# Fitting a minibinder to a DUF3861 protein

The surface our binder covers is mostly helical, a spread of aromatic and aliphatic side chains interspersed with lysines and bordered by loops carrying aspartates. It belongs to a DUF3861 domain-containing protein from Pseudomonadota.

The target sequence: MRQYLYRVTLEQLTDSHGVPSERKPLQFKVGNHDDIISVVTWIRSRGDFSSQADAAAFAVGLKLFGGAILANKDNPLLFSFLPQLYQFVKDLKAGSTDSQRKD

The starting minibinder, of 83 residues: EFINPPPLTLDQQTRIVSWLRRLLRRNVAKGRYPADTVAFMIRFVEENPSESYEVLVFFLDDAKDDPALYAEGKALLAAADAA

Predicted complex (target, then binder):
């Protein structure tokens, strides 16, 4: 089955004290069945987050976490979370209606 | 497809849920997955049959060692994709 292929780069800009980091960026390749960039756009359009950066971090985090679970069916810890993953995604998609805007 | 999964007719939902139940029970009997987690997955698709397309896609390849079951699952997927 075809997947989108991503290179993920995590660059630490500062340490916990705000000092510029000298750590080398972390890079790895990972496949995903979704266009994660389109998912970021969709999440940003929902208005659930006040920050564009928070919306992007949530969307990328969700897809990478979900992708890791889906790619590791035979890992019992990861498989045991699968029902909750599907329920969460269902609830997220349902929240794109006006139900979250009701007072 | 996360954003726009194909819509499923009620008949398609019924057939996909039935197929998933049979597959997942077989996988438990073979010792592949924990029985309690599979019970939750079956309950999820029974209670949310409109969400069953993505679950079908995920589990389809588990049926590869049973050609009749695999062919049935592929036909259900193809019908859903054609809609």
């Amino acid at each position: 089955m075809r997947q989108y292929l991503y290179r993920v780069t995590l660059e630490q800009l500062t340490d916990s004290h705000g000092v510029p980091s000298e750590r080398k960026p972390l890079q790895f390749k990972v496949g995903n069945h979704d266009d994660i960039i389109s998912v970021v756009t969709w999440i940003r359009s929902r208005g659930d987050f006040s920050s564009q950066a928070d919306a992007a971090a949530f969307a990328v985090g969700l897809k990478l976490f979900g992708g890791a679970i889906l790619a590791n069916k035979d890992n019992p810890l990861l498989f045991s979370f699968l029902p909750q993953l599907y329920q969460f995604v269902k609830d997220l998609k349902a929240g794109s209606t006006d139900s979250q805007r009701k007072d | 497809e996360f954003i726009n999964p194909p819509p499923l007719t009620l008949d398609q939902q019924t057939r996909i849920v039935s197929w998933l139940r049979r597959l997942l029970r077989r996988n438990v009997a073979k010792g592949r997955y924990p029985a309690d987690t599979v019970a939750f997955m079956i309950r999820f698709v029974e209670e949310n049959p409109s969400e069953s397309y993505e679950v079908l896609v995920f589990f389809l390849d588990d049926a590869k060692d049973d050609p009749a079951l695999y062919a049935e699952g592929k036909a259900l997927l193809a019908a859903a994709d054609a809609a």

Plausible as they may look, all the structures and binding effects here are computed rather than measured. Each design is made from, and compared with, the best so far, which we call the incumbent.

## 1. Phenylalanine 44 to isoleucine

Is the binder predicted to hold the target more tightly with phenylalanine 44 changed to isoleucine? No, predicted binding is weaker, and the start remains the incumbent.

Phe44, in the binder's second helix, lies against target Tyr86, Gln87 and Lys90. Isoleucine keeps Tyr86 and picks up Pro83 but loses the others, while binder Glu51 loses its salt bridge to target Lys93. The ring's reach probably matters.

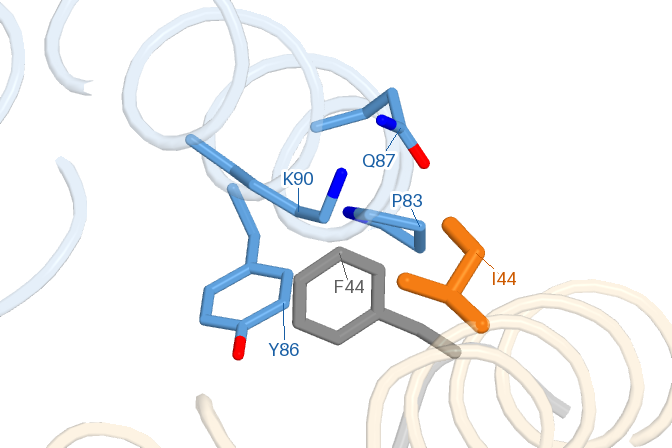
Phenylalanine 44 to isoleucine, with the old side chain gray, the new one orange, and target Pro83, Tyr86, Gln87 and Lys90 blue. These views use one predicted model apiece and draw its polar contacts as dashes; only those that persist from model to model count as bonds in the text.

## 2. Asparagine 48 to arginine

Should we expect stronger binding from asparagine 48 to arginine? No, it is predicted to be far weaker, so asparagine stays.

Asn48 sits in a binder loop, touching target Lys90. The arginine design cannot be placed reliably on the target, so contacts offer no explanation.

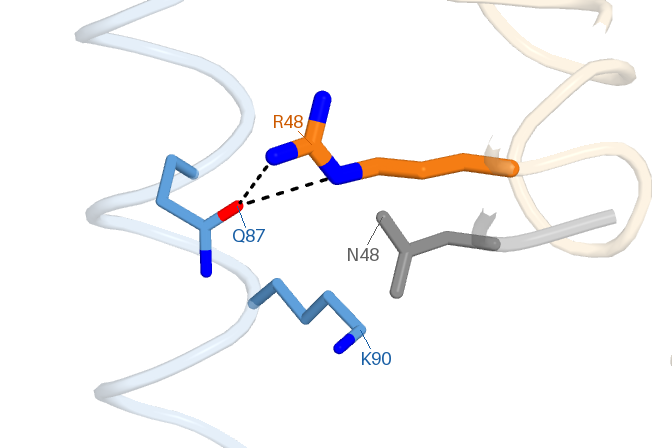
Asparagine 48 to arginine, with target Gln87 and Lys90.

## 3. Arginine 32 to valine

Would arginine 32 to valine hurt the binder's grip? Yes, the modelled grip weakens, and the edit is dropped.

From a binder loop, Arg32 forms a salt bridge with target Asp74. Valine, short and uncharged, makes no lasting contact, so the lost charge pair is the likely cost.

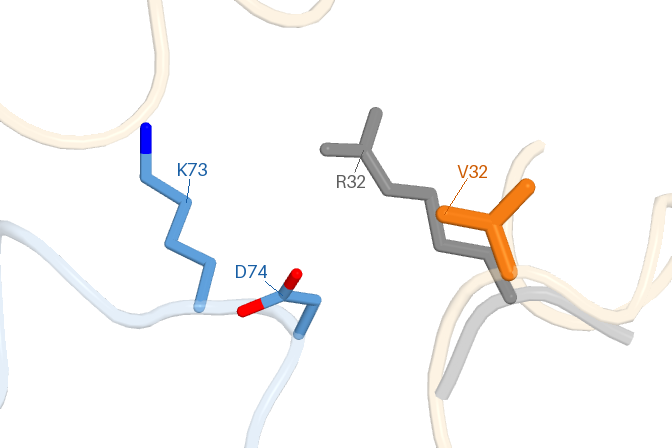
Arginine 32 to valine, with target Lys73 and Asp74.

## 4. Phenylalanines 2 and 58 to isoleucine

Weaker or stronger: the binder with phenylalanine 2 to isoleucine and phenylalanine 58 to isoleucine? Much weaker, by prediction, and neither edit is kept.

In the binder's opening loop, position 2 retains its backbone hydrogen bond to target Asp34 but stops packing against Asp34 and Leu62. In the third helix, position 58 still touches target Leu70 but gives up packing with Lys73 and Leu82. Either loss could be responsible.

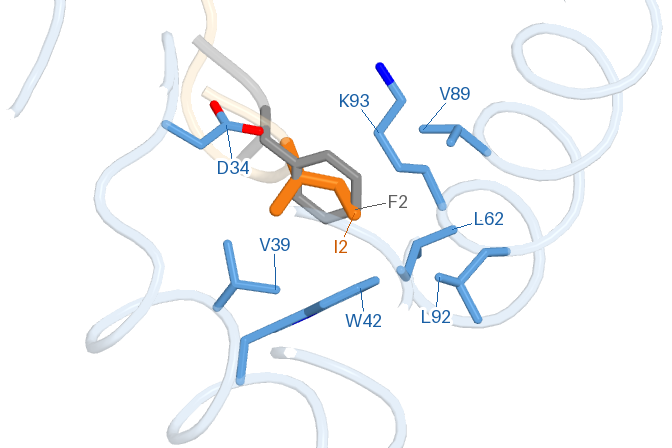
Phenylalanine 2 to isoleucine, with target residues including Asp34, Val39, Trp42 and Leu62.

## 5. Isoleucine 3 to proline

Does isoleucine 3 to proline give tighter binding than the incumbent? No, computed binding is essentially unchanged, and isoleucine remains.

Ile3, also in the opening loop, rests on target Ser38 and Trp42. Proline keeps Trp42 and exchanges Ser38 for Lys93, apparently an even trade.

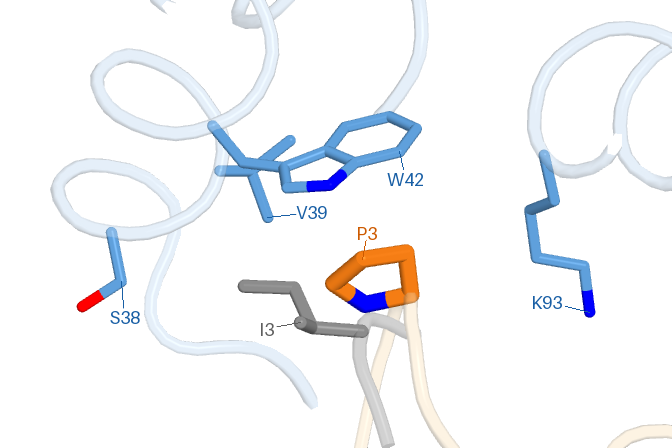
Isoleucine 3 to proline, with target Ser38, Val39, Trp42 and Lys93.

## 6. Tyrosine 33 to tryptophan

Is tyrosine 33 to tryptophan predicted to strengthen binding? Yes, it is, and this design becomes the incumbent.

Both rings lean from a binder loop onto target Lys73 and Phe79, but tryptophan adds a hydrogen bond to the Lys73 backbone. Its indole offers a broad face and an NH donor together, which plausibly explains the gain. Other contacts shift too: binder Phe58 now meets target His33 and Tyr86, while it and binder Phe59 leave target Leu82.

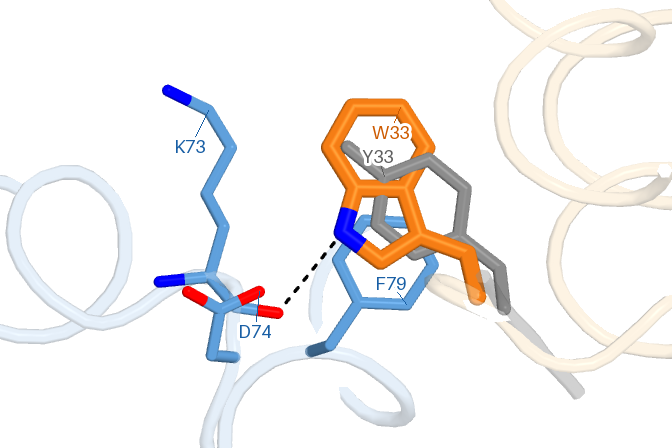
Tyrosine 33 to tryptophan, with target Lys73, Asp74 and Phe79.

## 7. Valine 55 to leucine, valine 57 to glutamate

Would valine 55 to leucine, together with valine 57 to glutamate, loosen the binder's hold? No, it is expected to stay steady, and the incumbent stands.

Both lie in the binder's third helix. Leucine touches target Tyr86 just as valine does. Binder Val57 contacts target Met1 and His33, whereas glutamate only grazes His33. The edits may each be harmless, or they may cancel.

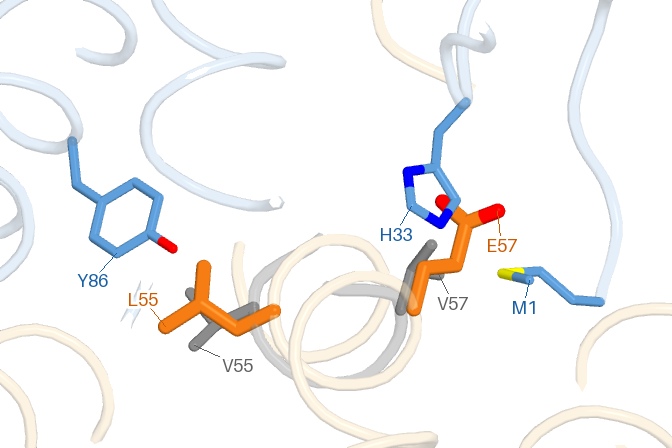
Valine 55 to leucine and valine 57 to glutamate, with target Met1, His33 and Tyr86.

## 8. Phenylalanine 59 to glutamate

Does phenylalanine 59 to glutamate leave binding weaker or stronger? Far weaker in the prediction, so phenylalanine stays.

In the incumbent's third helix, Phe59 nestles among target Lys73, Phe79 and Tyr86. Glutamate makes a salt bridge to Lys73 and a hydrogen bond to Tyr86, but the packing disappears, as does binder Trp33's hydrogen bond. The new polar bonds seem poor compensation for a ring that covers nonpolar surface.

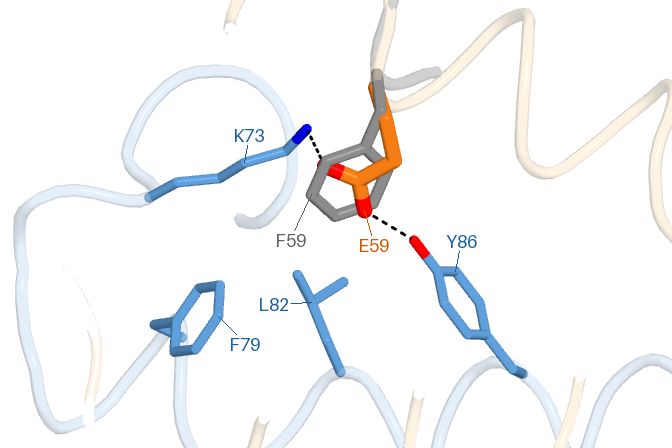
Phenylalanine 59 to glutamate, with target Lys73, Phe79, Leu82 and Tyr86.

## 9. Aspartate 62 to tyrosine

With aspartate 62 changed to tyrosine, does the binder attach more tightly? No, modelled binding falls sharply, and the edit is discarded.

Asp62, in the binder's third helix, forms a salt bridge with target Lys73. Tyrosine still touches that lysine and hydrogen bonds to its backbone, but cannot complement its charge. The lost charge, perhaps along with the added bulk, likely explains the fall.

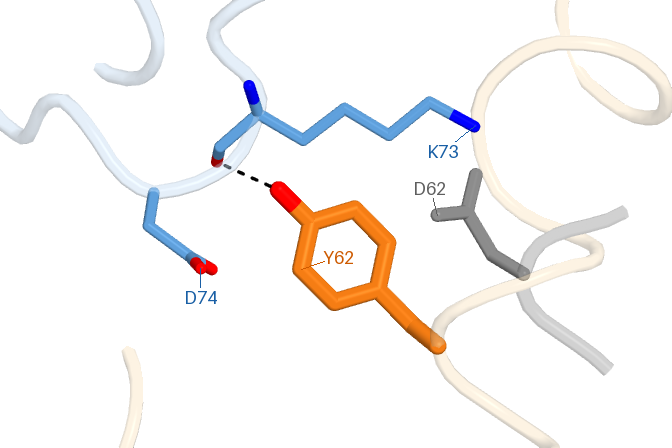
Aspartate 62 to tyrosine, with target Lys73 and Asp74.

## 10. Glutamate 1 to methionine, phenylalanine 40 to glutamine

Is stronger binding predicted for glutamate 1 to methionine with phenylalanine 40 to glutamine? Yes, and both edits enter the new incumbent.

At the binder's tip, Glu1 hardly reaches target Asp34. Methionine settles against target Trp42, Val89, Leu92 and Lys93 and takes over the backbone hydrogen bond to Asp34 from binder Phe2, which also leaves target Val39 and Trp42. In the second helix, position 40 touches target Pro83 either way. The tip changes more visibly, but we cannot credit either edit alone.

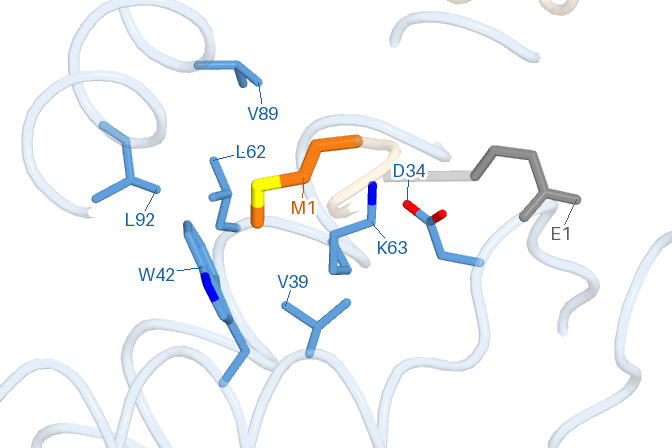
Glutamate 1 to methionine, the old binder overlaid on the new pose, with target residues including Asp34, Trp42, Val89 and Leu92.

## 11. Arginine 32 to tyrosine, glutamine 40 to isoleucine

Would the grip suffer from arginine 32 to tyrosine plus glutamine 40 to isoleucine? Yes, it is predicted to weaken, and neither carries forward.

Isoleucine preserves the contact with target Pro83. Tyrosine forfeits the salt bridge to target Asp74 without finding a stable partner, and binder Trp33 loses its hydrogen bond. The echo of design 3 points toward position 32, though isoleucine may contribute.

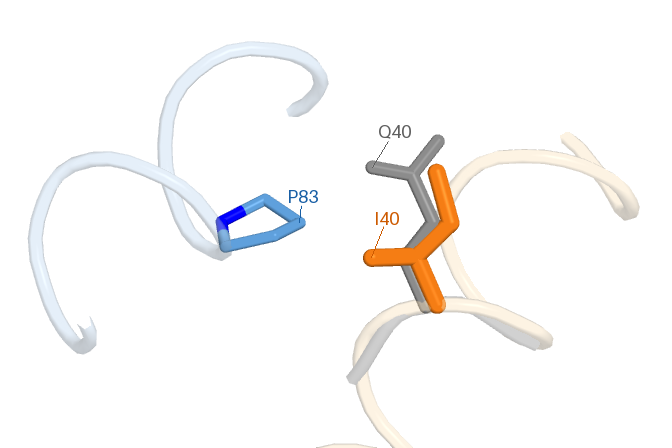
Glutamine 40 to isoleucine, with target Pro83.

## 12. Phenylalanine 58 to aspartate

Weaker or stronger, if we change phenylalanine 58 to aspartate? Stronger, as computed, making this design the incumbent.

Binder Phe58 lies against target His33, Leu70 and Tyr86. Aspartate keeps Leu70 and the backbone hydrogen bond to target Lys73, lets go of His33, and now hydrogen bonds to Tyr86. A small acceptor may suit that tyrosine's hydroxyl. Notice that glutamate next door also bonds to Tyr86, in design 8, with the opposite result: what an edit removes seems to count as much as what it adds.

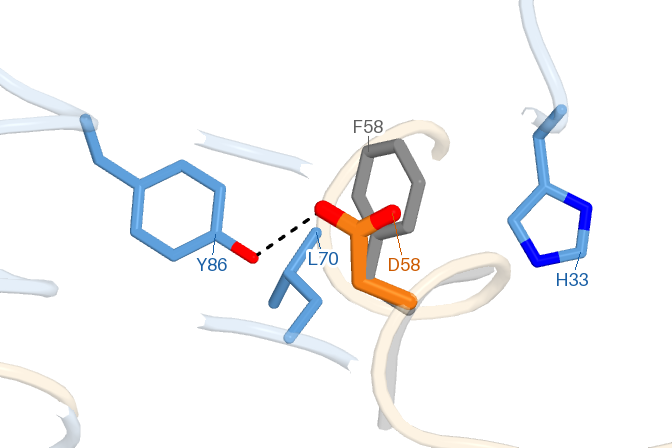
Phenylalanine 58 to aspartate, with target His33, Leu70 and Tyr86.

## 13. Isoleucine 3 to phenylalanine

Does isoleucine 3 to phenylalanine tighten binding? No, the prediction is about the same, so isoleucine stays.

Binder Ile3 now touches target Val39 and Trp42. Phenylalanine adds target Lys63, Val89, Leu92 and Lys93, and gains a backbone hydrogen bond to target Asp34 as binder Met1 loses its own. Much of that surface is already covered by the methionine, which may be why nothing is gained.

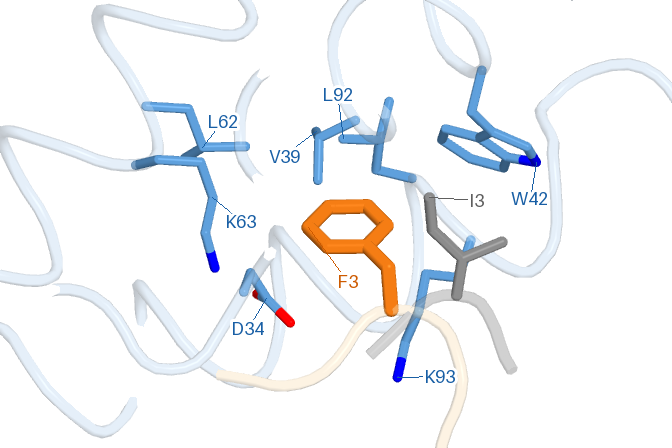
Isoleucine 3 to phenylalanine, with target residues including Asp34, Val39, Trp42 and Lys63.

## 14. Methionine 1 to histidine

Is methionine 1 to histidine predicted to improve binding? No, it appears comparable, and the incumbent is unchanged.

Histidine keeps the backbone hydrogen bond to target Asp34 but sheds methionine's contacts with target Lys63, Val89 and Lys93, while binder Ile3 gains target Ser38. Methionine's packing looks dispensable here.

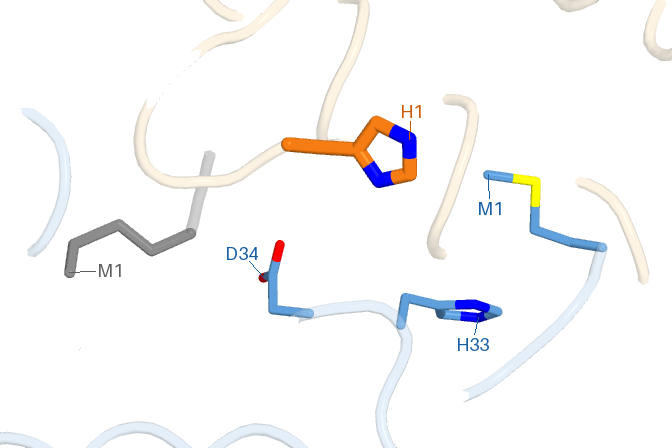
Methionine 1 to histidine, the old binder overlaid on the new pose, with target Met1, His33 and Asp34.

## 15. Valine 55 to isoleucine

Would valine 55 to isoleucine cost the binder any grip? No, modelled binding holds steady, and valine remains.

Either side chain reaches from the third helix to target Tyr86, as leucine does in design 7. The extra carbon finds no new partner.

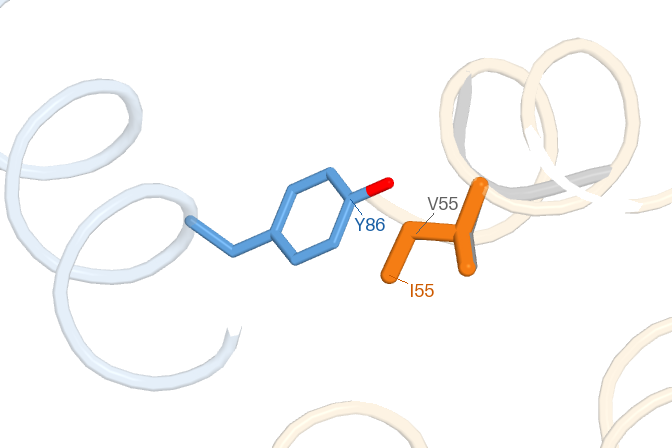
Valine 55 to isoleucine, with target Tyr86.

## 16. Methionine 1 to serine

Weaker or stronger: the binder with methionine 1 to serine? Neither, according to the prediction, so methionine stays.

Serine merely brushes target Asp34, losing both methionine's packing and its backbone hydrogen bond, and binder Glu54 loses a salt bridge to target Lys93. The contacts do not explain why this costs so little.

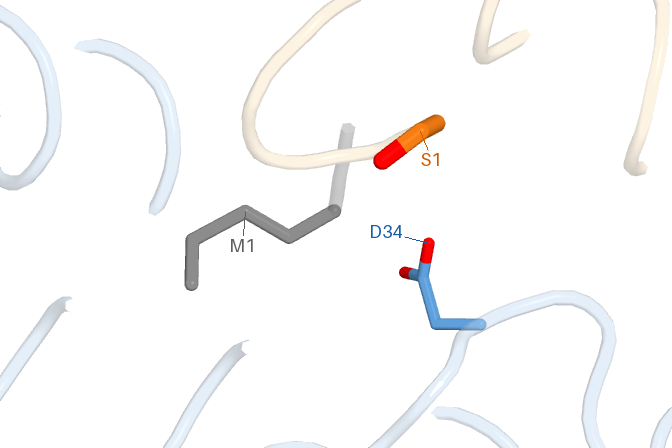
Methionine 1 to serine, the old binder overlaid on the new pose, with target Asp34.

## What does this target want from a binder?

The best overall is design 12, predicted to bind far better than the start. It carries glutamate 1 to methionine, tyrosine 33 to tryptophan, phenylalanine 40 to glutamine and phenylalanine 58 to aspartate.

Its sequence: MFINPPPLTLDQQTRIVSWLRRLLRRNVAKGRWPADTVAQMIRFVEENPSESYEVLVDFLDDAKDDPALYAEGKALLAAADAA

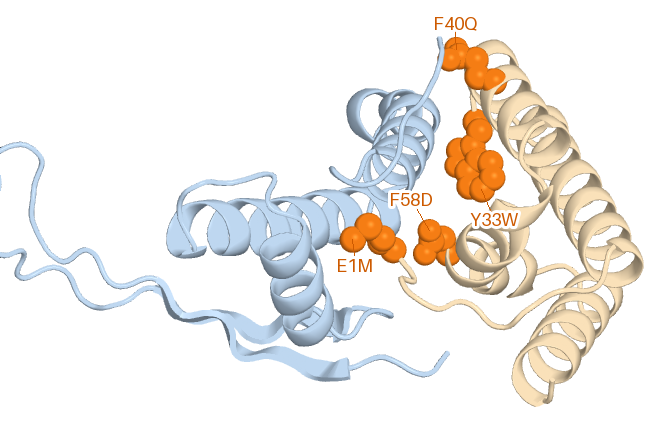
The final complex, target pale blue and binder pale orange, with side chains that differ from the start as orange spheres.

The predictions favor aromatic rings at three binder positions: Trp33 on target Lys73 and Phe79, Phe44 along target Tyr86, Gln87 and Lys90, and Phe59 against target Phe79, Leu82 and Tyr86. Around these they favor matched polar partners, with binder Arg32 for target Asp74, binder Asp62 for target Lys73, and binder Asp58 for target Tyr86.

They also favor binder Met1 and Gln40 as a pair over the starting residues, although histidine or serine serves about as well at position 1. Binder positions 3 and 55 tolerate the nonpolar alternatives tried.

They disfavor removing the charge at binder position 32 or 62, shrinking Phe44 to isoleucine, putting isoleucine at both 2 and 58, or placing arginine at 48 or glutamate at 59.